# Substitutions in a minibinder against a DUF327 domain-containing protein

The target is a DUF327 domain-containing protein from Proteinivoraceae.

Target sequence: MARIVNSKTSPSNSKLIDNIKFQRITDVEQKHSPFELQFKISHLKKELDQLLVDIDKQGQVLTKTMTLKDLKKYRSLISAFIKKATEEMYNLKILNGDYFNPHKQYIVIEKIDEQLEEITQNLLNEEKDNLFILDKINYIKGLLLNIAI

Starting minibinder: SLLNINLGKYYSEEQRKEVLEFLEDIRKERRERYKIFKRPLEMMLEIAREEGNDEAVEEIEEQLEEVEEKEAADQ

Predicted complex (target, then binder):
Amino acid sequence: MARIVNSKTSPSNSKLIDNIKFQRITDVEQKHSPFELQFKISHLKKELDQLLVDIDKQGQVLTKTMTLKDLKKYRSLISAFIKKATEEMYNLKILNGDYFNPHKQYIVIEKIDEQLEEITQNLLNEEKDNLFILDKINYIKGLLLNIAI
Amino acid sequence: SLLNINLGKYYSEEQRKEVLEFLEDIRKERRERYKIFKRPLEMMLEIAREEGNDEAVEEIEEQLEEVEEKEAADQ
């Protein structure tokens, strides 16, 4: 299911409309320039990349320890990633006049939650399965990479 | 006391409850996330309507409806 985002038809009035829309956004957010917003978006993307590194490291710790304490740490990092990739990024992209599709990310985030639920339920098993959890950690890493794009 | 040793490999009823509560917290956070996705869709919809971009309006309305249906199903 491919989404066509870039079907632009008429260029003649788009410059004026963009100026009006941009002016409205900057009035709401105060002193934001288009270049300042681009720098903030770029910085946020670098923070997401660092969180991905931290999430993977904590995931490896979880596969070794199999403790609720380490699962809570793992989820806390993922929740921070999701908040930055959604709430914070969406606000900046809207202010920057970017079009984007939050529905695509919503589906991926749902899948991440499903994996976290399966990991959590595995901790209730008498015979914990490190390979099962490792597979889930790697799958979540792939899903998080899809969000970061 | 054997607190550090005993609980490392075998779950007590209290630890089992704690794991189940964590599981429910994951589900609760998921249900609270729908507003995070609806808010940008509603803002983009307003902009698309002001621009007279009927194609974008139709697409955004479809996306918003899908999120709202999922939210209702996930009560």

All structures and binding outcomes are computed rather than measured.

## 1. Positions 29, 55 and 70

The first mutant changes E to R at position 29, E to R at 55 and K to M at 70. In the starting binder, E29 and K70 form salt bridges with the target's R75 and E110, respectively, while E55 makes no steady contact.

The mutant is predicted to lose affinity, so the starting design remains the parent. R29 pairs with the target's D113 but lies near the positive R75, and M70 only grazes Y106. Repulsion and the loss of both original bridges may outweigh the new pairing.

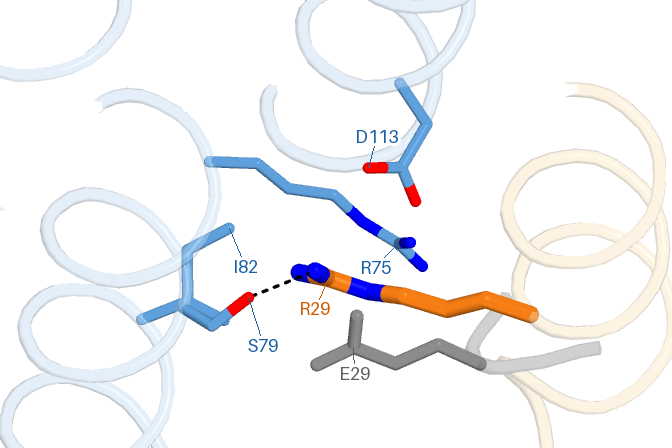
E to R at position 29 near the target's R75, S79 and D113, with the old side chain gray, the new one orange and target residues blue. Each close-up shows one of several predicted models, with close polar atoms joined by dashes; the description keeps to bonds found in a majority of the models.

## 2. Positions 16, 20 and 33

The substitutions are R to F at position 16, L to N at 20 and R to M at 33. Only R33 engages the target, packing against I82 and I109 and pairing with D113.

Grafting these onto the parent loosens its predicted grip, and they are dropped. M33 keeps the packing but cannot form the salt bridge, which the binder's R30 takes over. The contacts offer no clear explanation for the decline.

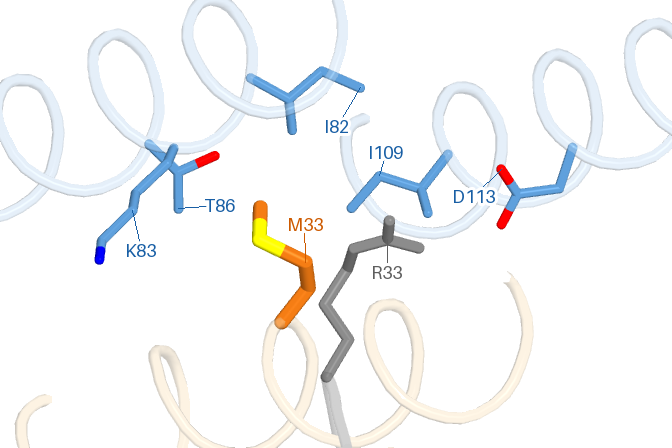
R to M at position 33, with the target's I82, K83, I109 and D113.

## 3. Positions 40 and 41

This mutant changes P to I at position 40 and L to Y at 41. In the first helix, P40 rests against the target's Y90, F100 and P102, and L41 against P102.

With both present, predicted binding is enhanced, and the mutant becomes the parent. I40 packs on Y90 and P102, while Y41 lies against H103 and hydrogen-bonds to its side chain and backbone. The pose shifts, and the binder's N-terminal loop gains backbone hydrogen bonds to the target's N125. Tyrosine's added bonding and a helix freed of proline could both contribute.

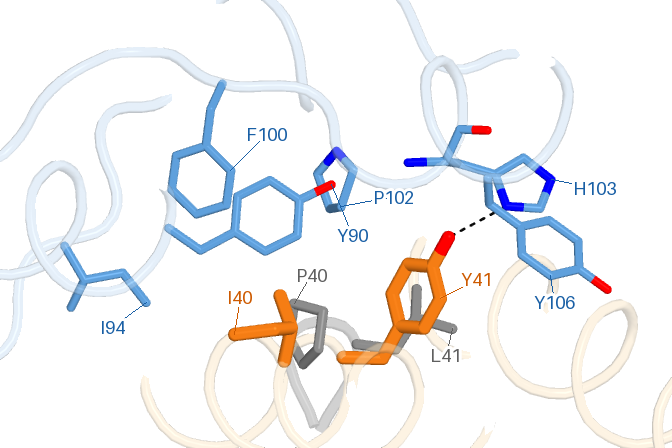
P to I at position 40 and L to Y at 41, with the target's Y90, F100, P102 and H103.

## 4. Positions 36 and 47

Here I changes to L at position 36 and I to Q at 47. I36 touches the target's E87, and I47 the target's F22 and R24.

The modelled grip is about as tight as before, and the parent is retained. L36 preserves the E87 contact, whereas Q47 makes no steady contact, suggesting that packing at 47 is dispensable in this parent.

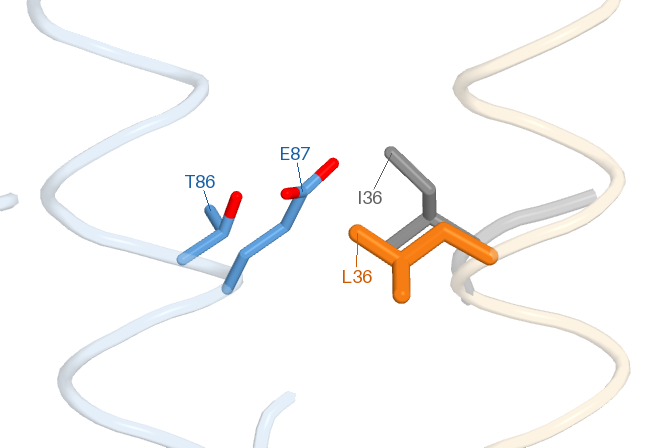
I to L at position 36, beside the target's T86 and E87.

## 5. Positions 3, 10 and 44

The substitutions are L to F at position 3, Y to F at 10 and M to K at 44. In the N-terminal loop, L3 packs on the target's E117 and T120, and Y10 touches E126 and hydrogen-bonds to N125. M44 contacts the target's I17, F22 and P102.

Predicted binding worsens, and the parent stays. Neither phenylalanine holds a steady contact, and the loop loses its bonds to N125. K44 bonds to the target's F100 backbone but leaves I17 and F22. Either the loosened loop or a charge in hydrophobic surroundings could be responsible.

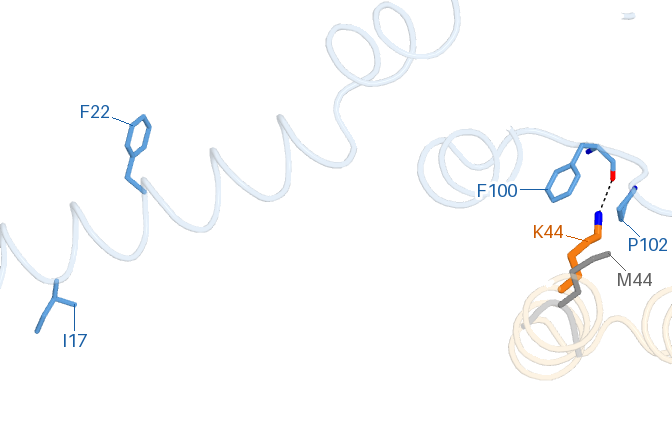
M to K at position 44, with the target's I17, F22, F100 and P102.

## 6. Positions 22 and 55

This mutant changes F to K at position 22 and E to V at 55. The binder's F22 packs against the target's L68, L71, K72, R75 and L124, while E55 grazes L16.

It is predicted to perform worse than the parent and is set aside. V55 packs on L16, but K22 only brushes L68 and K72. Lysine probably suits this site poorly, lacking the ring's broad surface and bringing positive charge toward two basic residues.

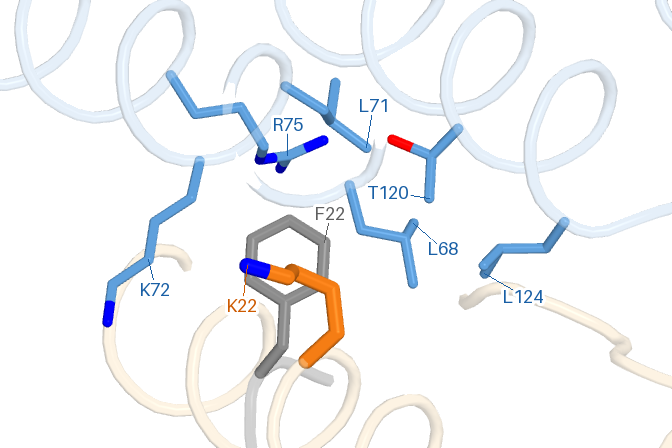
F to K at position 22, among the target's L68, L71, K72, R75 and L124.

## 7. Positions 4 and 58

Here N changes to R at position 4 and E to K at 58. N4 hydrogen-bonds through its backbone to the target's N125, and E58 has no steady partner.

Predicted affinity is essentially unchanged, and the parent is kept. R4 makes the same bond and K58 remains unengaged. A contact made by the backbone plausibly leaves the side chain free to vary.

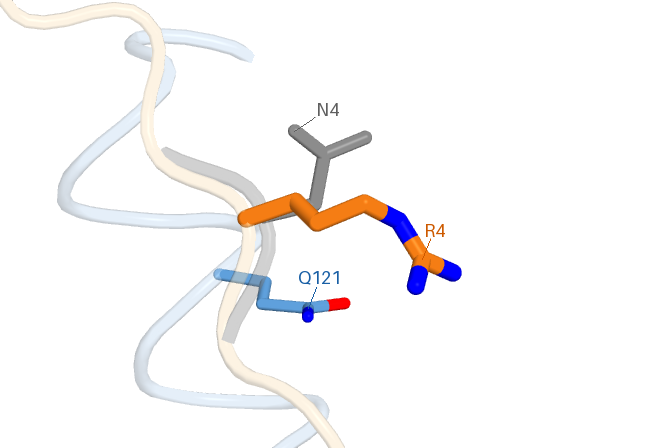
N to R at position 4, near the target's Q121.

## 8. Positions 22 and 33

The substitutions are F to V at position 22 and R to D at 33. The binder's F22 occupies the leucine-lined site, and R33 packs on the target's I82 and I109 while pairing with D113.

Together they greatly loosen the computed grip and are discarded. V22 reaches only the target's K72 and T120, and D33 sits near the similarly charged D113. Lost packing and repulsion probably compound each other.

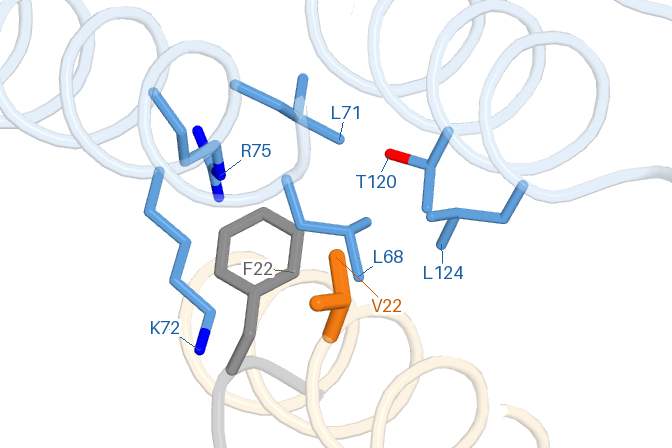
F to V at position 22, with the target's L68, L71, K72, T120 and L124.

## 9. Positions 46 and 58

This mutant changes E to L at position 46 and E to M at 58. E46 forms a salt bridge with the target's R24, whereas E58 has no steady contact.

Modelled binding is diminished, so the parent stands. L46 packs on the target's I20, M58 remains unengaged, and the binder's M44 and I47 leave the target's F22. Since only position 46 changes partners directly, the lost bridge is the likelier cause.

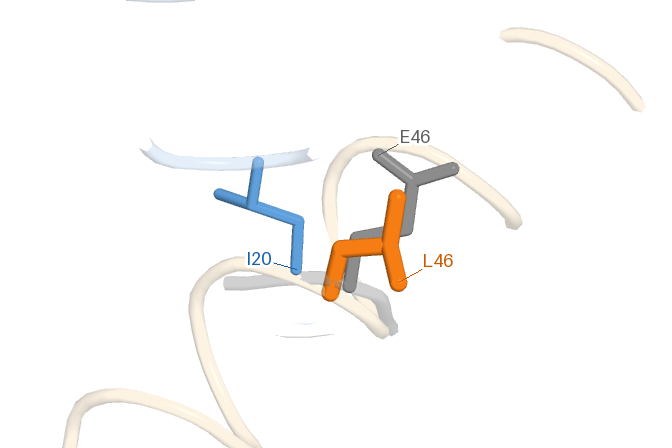
E to L at position 46 near the target's I20, with the old binder superimposed on the new pose.

## 10. Positions 5, 29 and 41

The substitutions are I to T at position 5, E to I at 29 and Y to F at 41. I5 packs on the target's Q121 and L124, E29 bonds to R75 and S79, and Y41 to H103.

The predicted grip is far looser, and none is retained. T5 loses steady contact, I29 scarcely touches its former partners, and F41, lacking the hydroxyl, leaves H103 and grazes Y106. Removing hydrogen bonds at two sites probably matters, although the three effects cannot be separated.

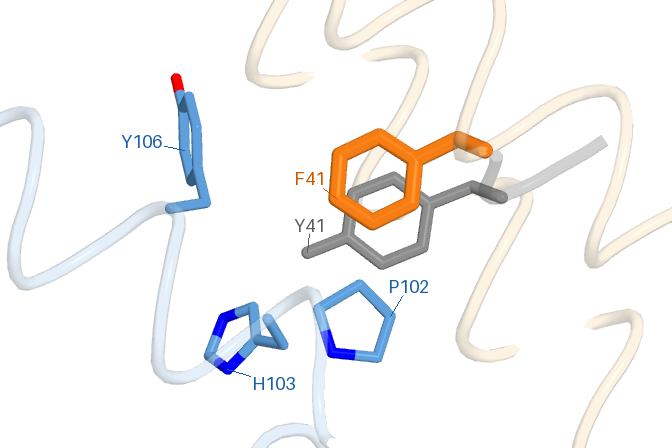
Y to F at position 41, with the target's P102, H103 and Y106.

## 11. Positions 22, 32 and 56

Here F changes to G at position 22, E to S at 32 and A to I at 56. The binder's F22 fills the site around the target's L68 and L71, E32 lies near the similarly charged E87, and A56 grazes L16 and I20.

Binding is predicted to worsen, leaving the parent in place. S32 removes the repulsion and I56 packs on the target's I4 and I20. These gains apparently cannot offset glycine, which vacates the ring's site and tends to destabilize helices.

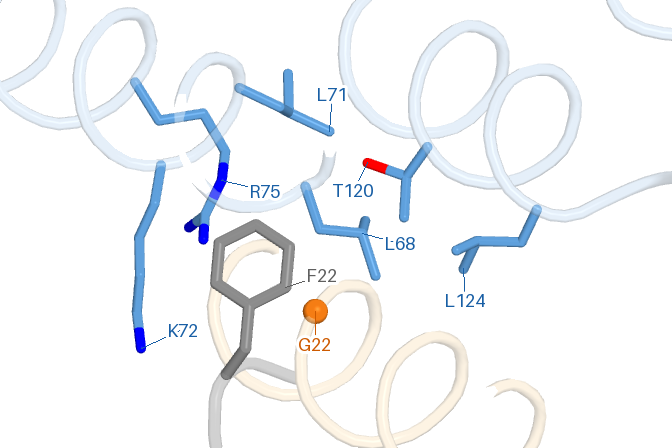
F to G at position 22, with the target's L68, L71, K72, R75 and L124.

## 12. Positions 33, 43 and 70

This mutant changes R to I at position 33, M to D at 43 and K to N at 70. R33 contacts the target's I82, I109 and D113, M43 packs on I94, and K70, in the second helix, grazes Y106 and E110.

It is predicted to outperform the parent and replaces it. D43 forms a salt bridge with the target's R24 and a hydrogen bond with Y90, and N70 bonds to Y106. I33 makes only glancing contacts, so the bridge from 33 to D113 is not essential. The new polar pairings plausibly explain the gain, though none is tested alone.

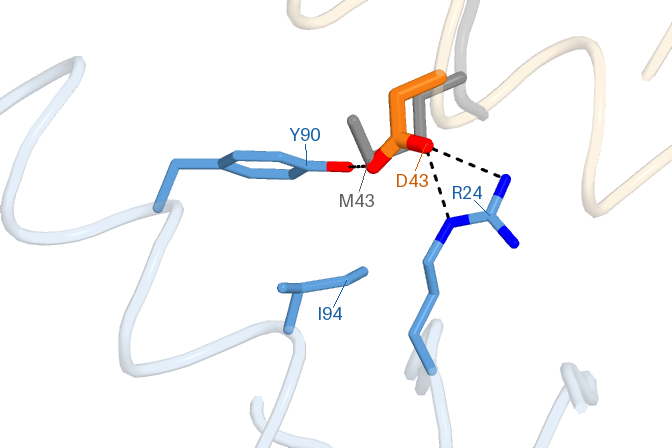
M to D at position 43, with the target's R24, Y90 and I94.

## 13. Positions 37 and 70

The substitutions are F to L at position 37 and N to S at 70. F37 packs against the target's T86, P102, Q105, Y106 and I109, and N70 hydrogen-bonds to Y106.

Predicted affinity falls, and both are dropped. S70 preserves the hydrogen bond, but L37 reaches only P102 and Y106, which points to the missing ring as the likelier cause.

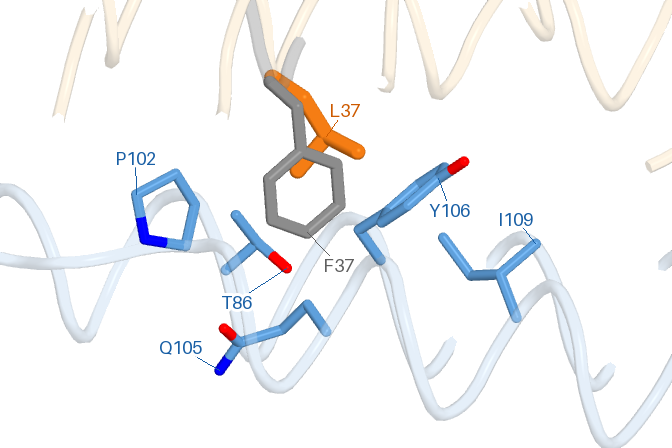
F to L at position 37, with the target's T86, P102, Q105, Y106 and I109.

## 14. Positions 10, 21 and 62

Here Y changes to F at position 10, E to D at 21 and E to R at 62. Y10 packs on the target's N125 and E126 and bonds to the N125 backbone. Neither glutamate has a steady partner.

Grafting these in leaves the modelled grip much the same, and the parent continues. F10 keeps the packing, D21 stays unengaged, and R62 brushes the target's N13. The hydroxyl at 10 therefore seems dispensable, suggesting that the accompanying substitutions hurt mutant 5.

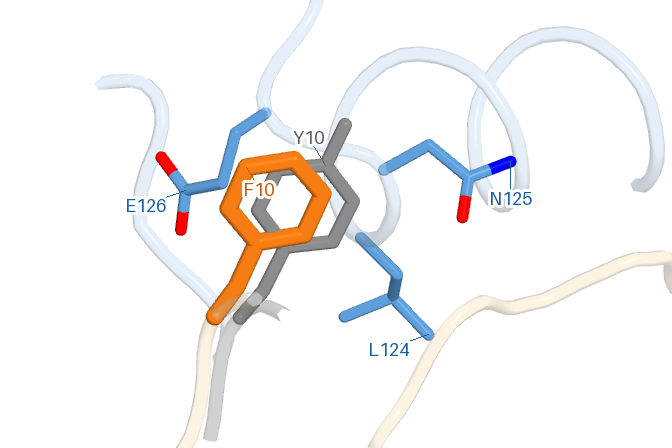
Y to F at position 10, with the target's L124, N125 and E126.

## 15. Positions 33, 36 and 37

This mutant changes I to N at position 33, I to L at 36 and F to L at 37. I33 grazes the target's I82 and I109, I36 touches E87, and F37 spans the surface from T86 to Y106.

Predicted binding is sharply diminished, and the parent is retained. N33 packs on the target's I109 and L36 on T86 and E87, but L37 keeps only Y106. Because leucine at 36 was tolerated earlier, suspicion falls on the lost ring, perhaps aggravated by asparagine's poor helix propensity.

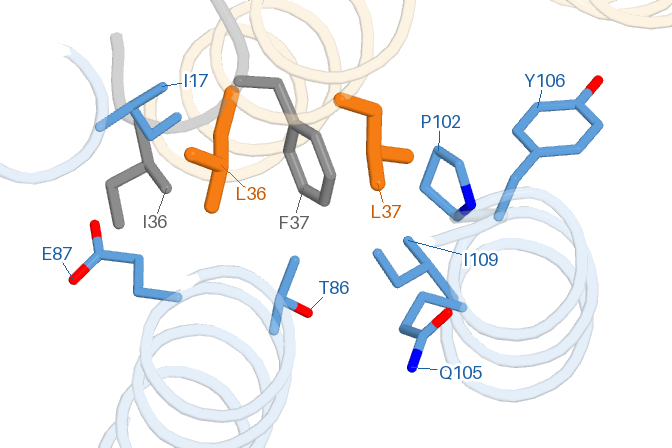
I to L at position 36 and F to L at 37, with the target's T86, E87, Y106 and I109.

## 16. Positions 40, 47 and 66

The substitutions are I to V at position 40, I to A at 47 and E to F at 66. I40 packs on the target's Y90, F100 and P102, I47 on its A2, R3, F22, R24 and I94, and E66 hydrogen-bonds to H103.

The computed grip is much looser, and the mutant is discarded. V40 keeps its partners, A47 loses steady contact, and F66 trades the hydrogen bond for packing on H103, Y106 and I107. That trade may be costly, as may shrinking I47, which is more extensively packed here than in the parent of mutant 4.

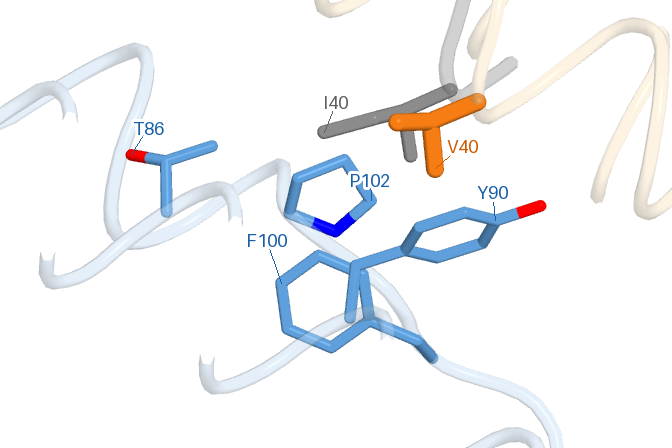
I to V at position 40, with the target's Y90, F100 and P102.

## 17. Positions 29, 47 and 51

Here E changes to L at position 29, I to W at 47 and E to Y at 51. E29 bonds to the target's S79 and K83, I47 nestles by its F22 and I94, and E51 touches its R3 and I4.

Predicted binding worsens, so the parent stays. L29 only brushes the target's R75 and S79, W47 grazes R24, and Y51 has no steady contact. Leucine cannot replace the polar bonds, and the aromatic rings may be too bulky to fit.

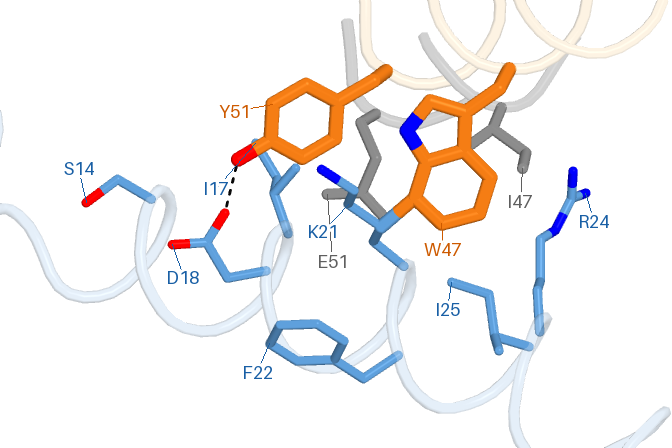
I to W at position 47 and E to Y at 51, with the target's I17, F22 and R24.

## 18. Positions 40, 41 and 70

This mutant changes I to V at position 40, Y to L at 41 and N to K at 70. I40 packs on the target's Y90, F100 and P102, while Y41 hydrogen-bonds to H103 and N70 to Y106.

It is predicted to perform far worse than the parent and is not kept. V40 loses P102, L41 touches only P102, and K70 pairs with the target's E110. That bridge apparently cannot compensate for the lost hydrogen bonds and reduced packing.

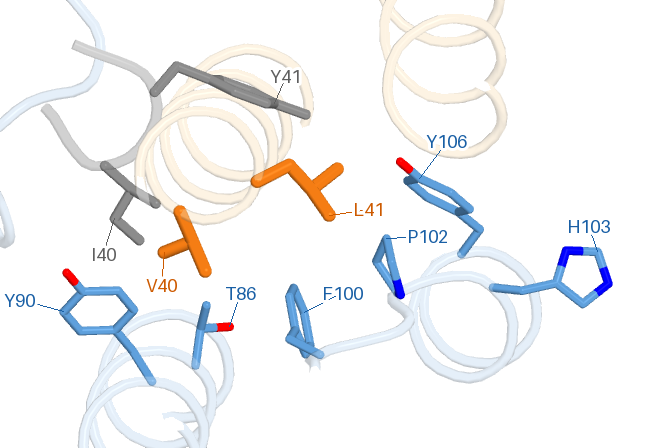
I to V at position 40 and Y to L at 41, with the target's Y90, F100, P102 and H103.

## The resulting design

The best design is mutant 12, which carries I33, I40, Y41, D43 and N70. Its modelled interface is confident, and it is predicted to bind far better than the starting design.

Final sequence: SLLNINLGKYYSEEQRKEVLEFLEDIRKERREIYKIFKRIYEDMLEIAREEGNDEAVEEIEEQLEEVEENEAADQ

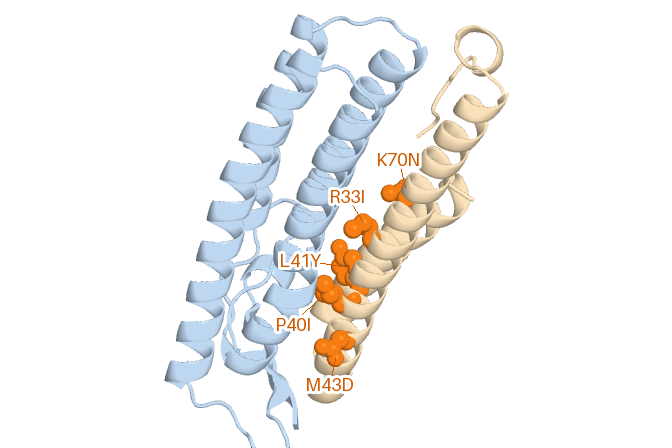
The final complex, with the target pale blue, the binder pale orange and side chains differing from the start as orange spheres.

## What the target wants from a binder

The predictions favor phenylalanine at binder position 22, against the target's L68, L71 and L124, and at 37, against P102, Y106 and I109. They also favor isoleucine at 40 beside the target's Y90, together with tyrosine at 41 bonding to H103. Every mutant that replaces one of these four residues fares worse, although always with other substitutions present.

Around this core, the favored designs place acidic residues at binder positions 43 and 46, facing the target's R24, and at 29, near R75, S79 and K83. Hydrogen-bonding residues at 66 and 70 meet the target's H103 and Y106, and isoleucine suits 47. The binder's N-terminal loop lies along the target's L124 and N125, and its backbone bonds there disappear in many poorer mutants. Binder positions 4, 10 and 36 tolerate the replacements R, F and L, respectively.

The predictions argue against shrinking the aromatic anchors, exchanging polar pairings for hydrophobic contact, and placing like charges beside the target's R75 or D113.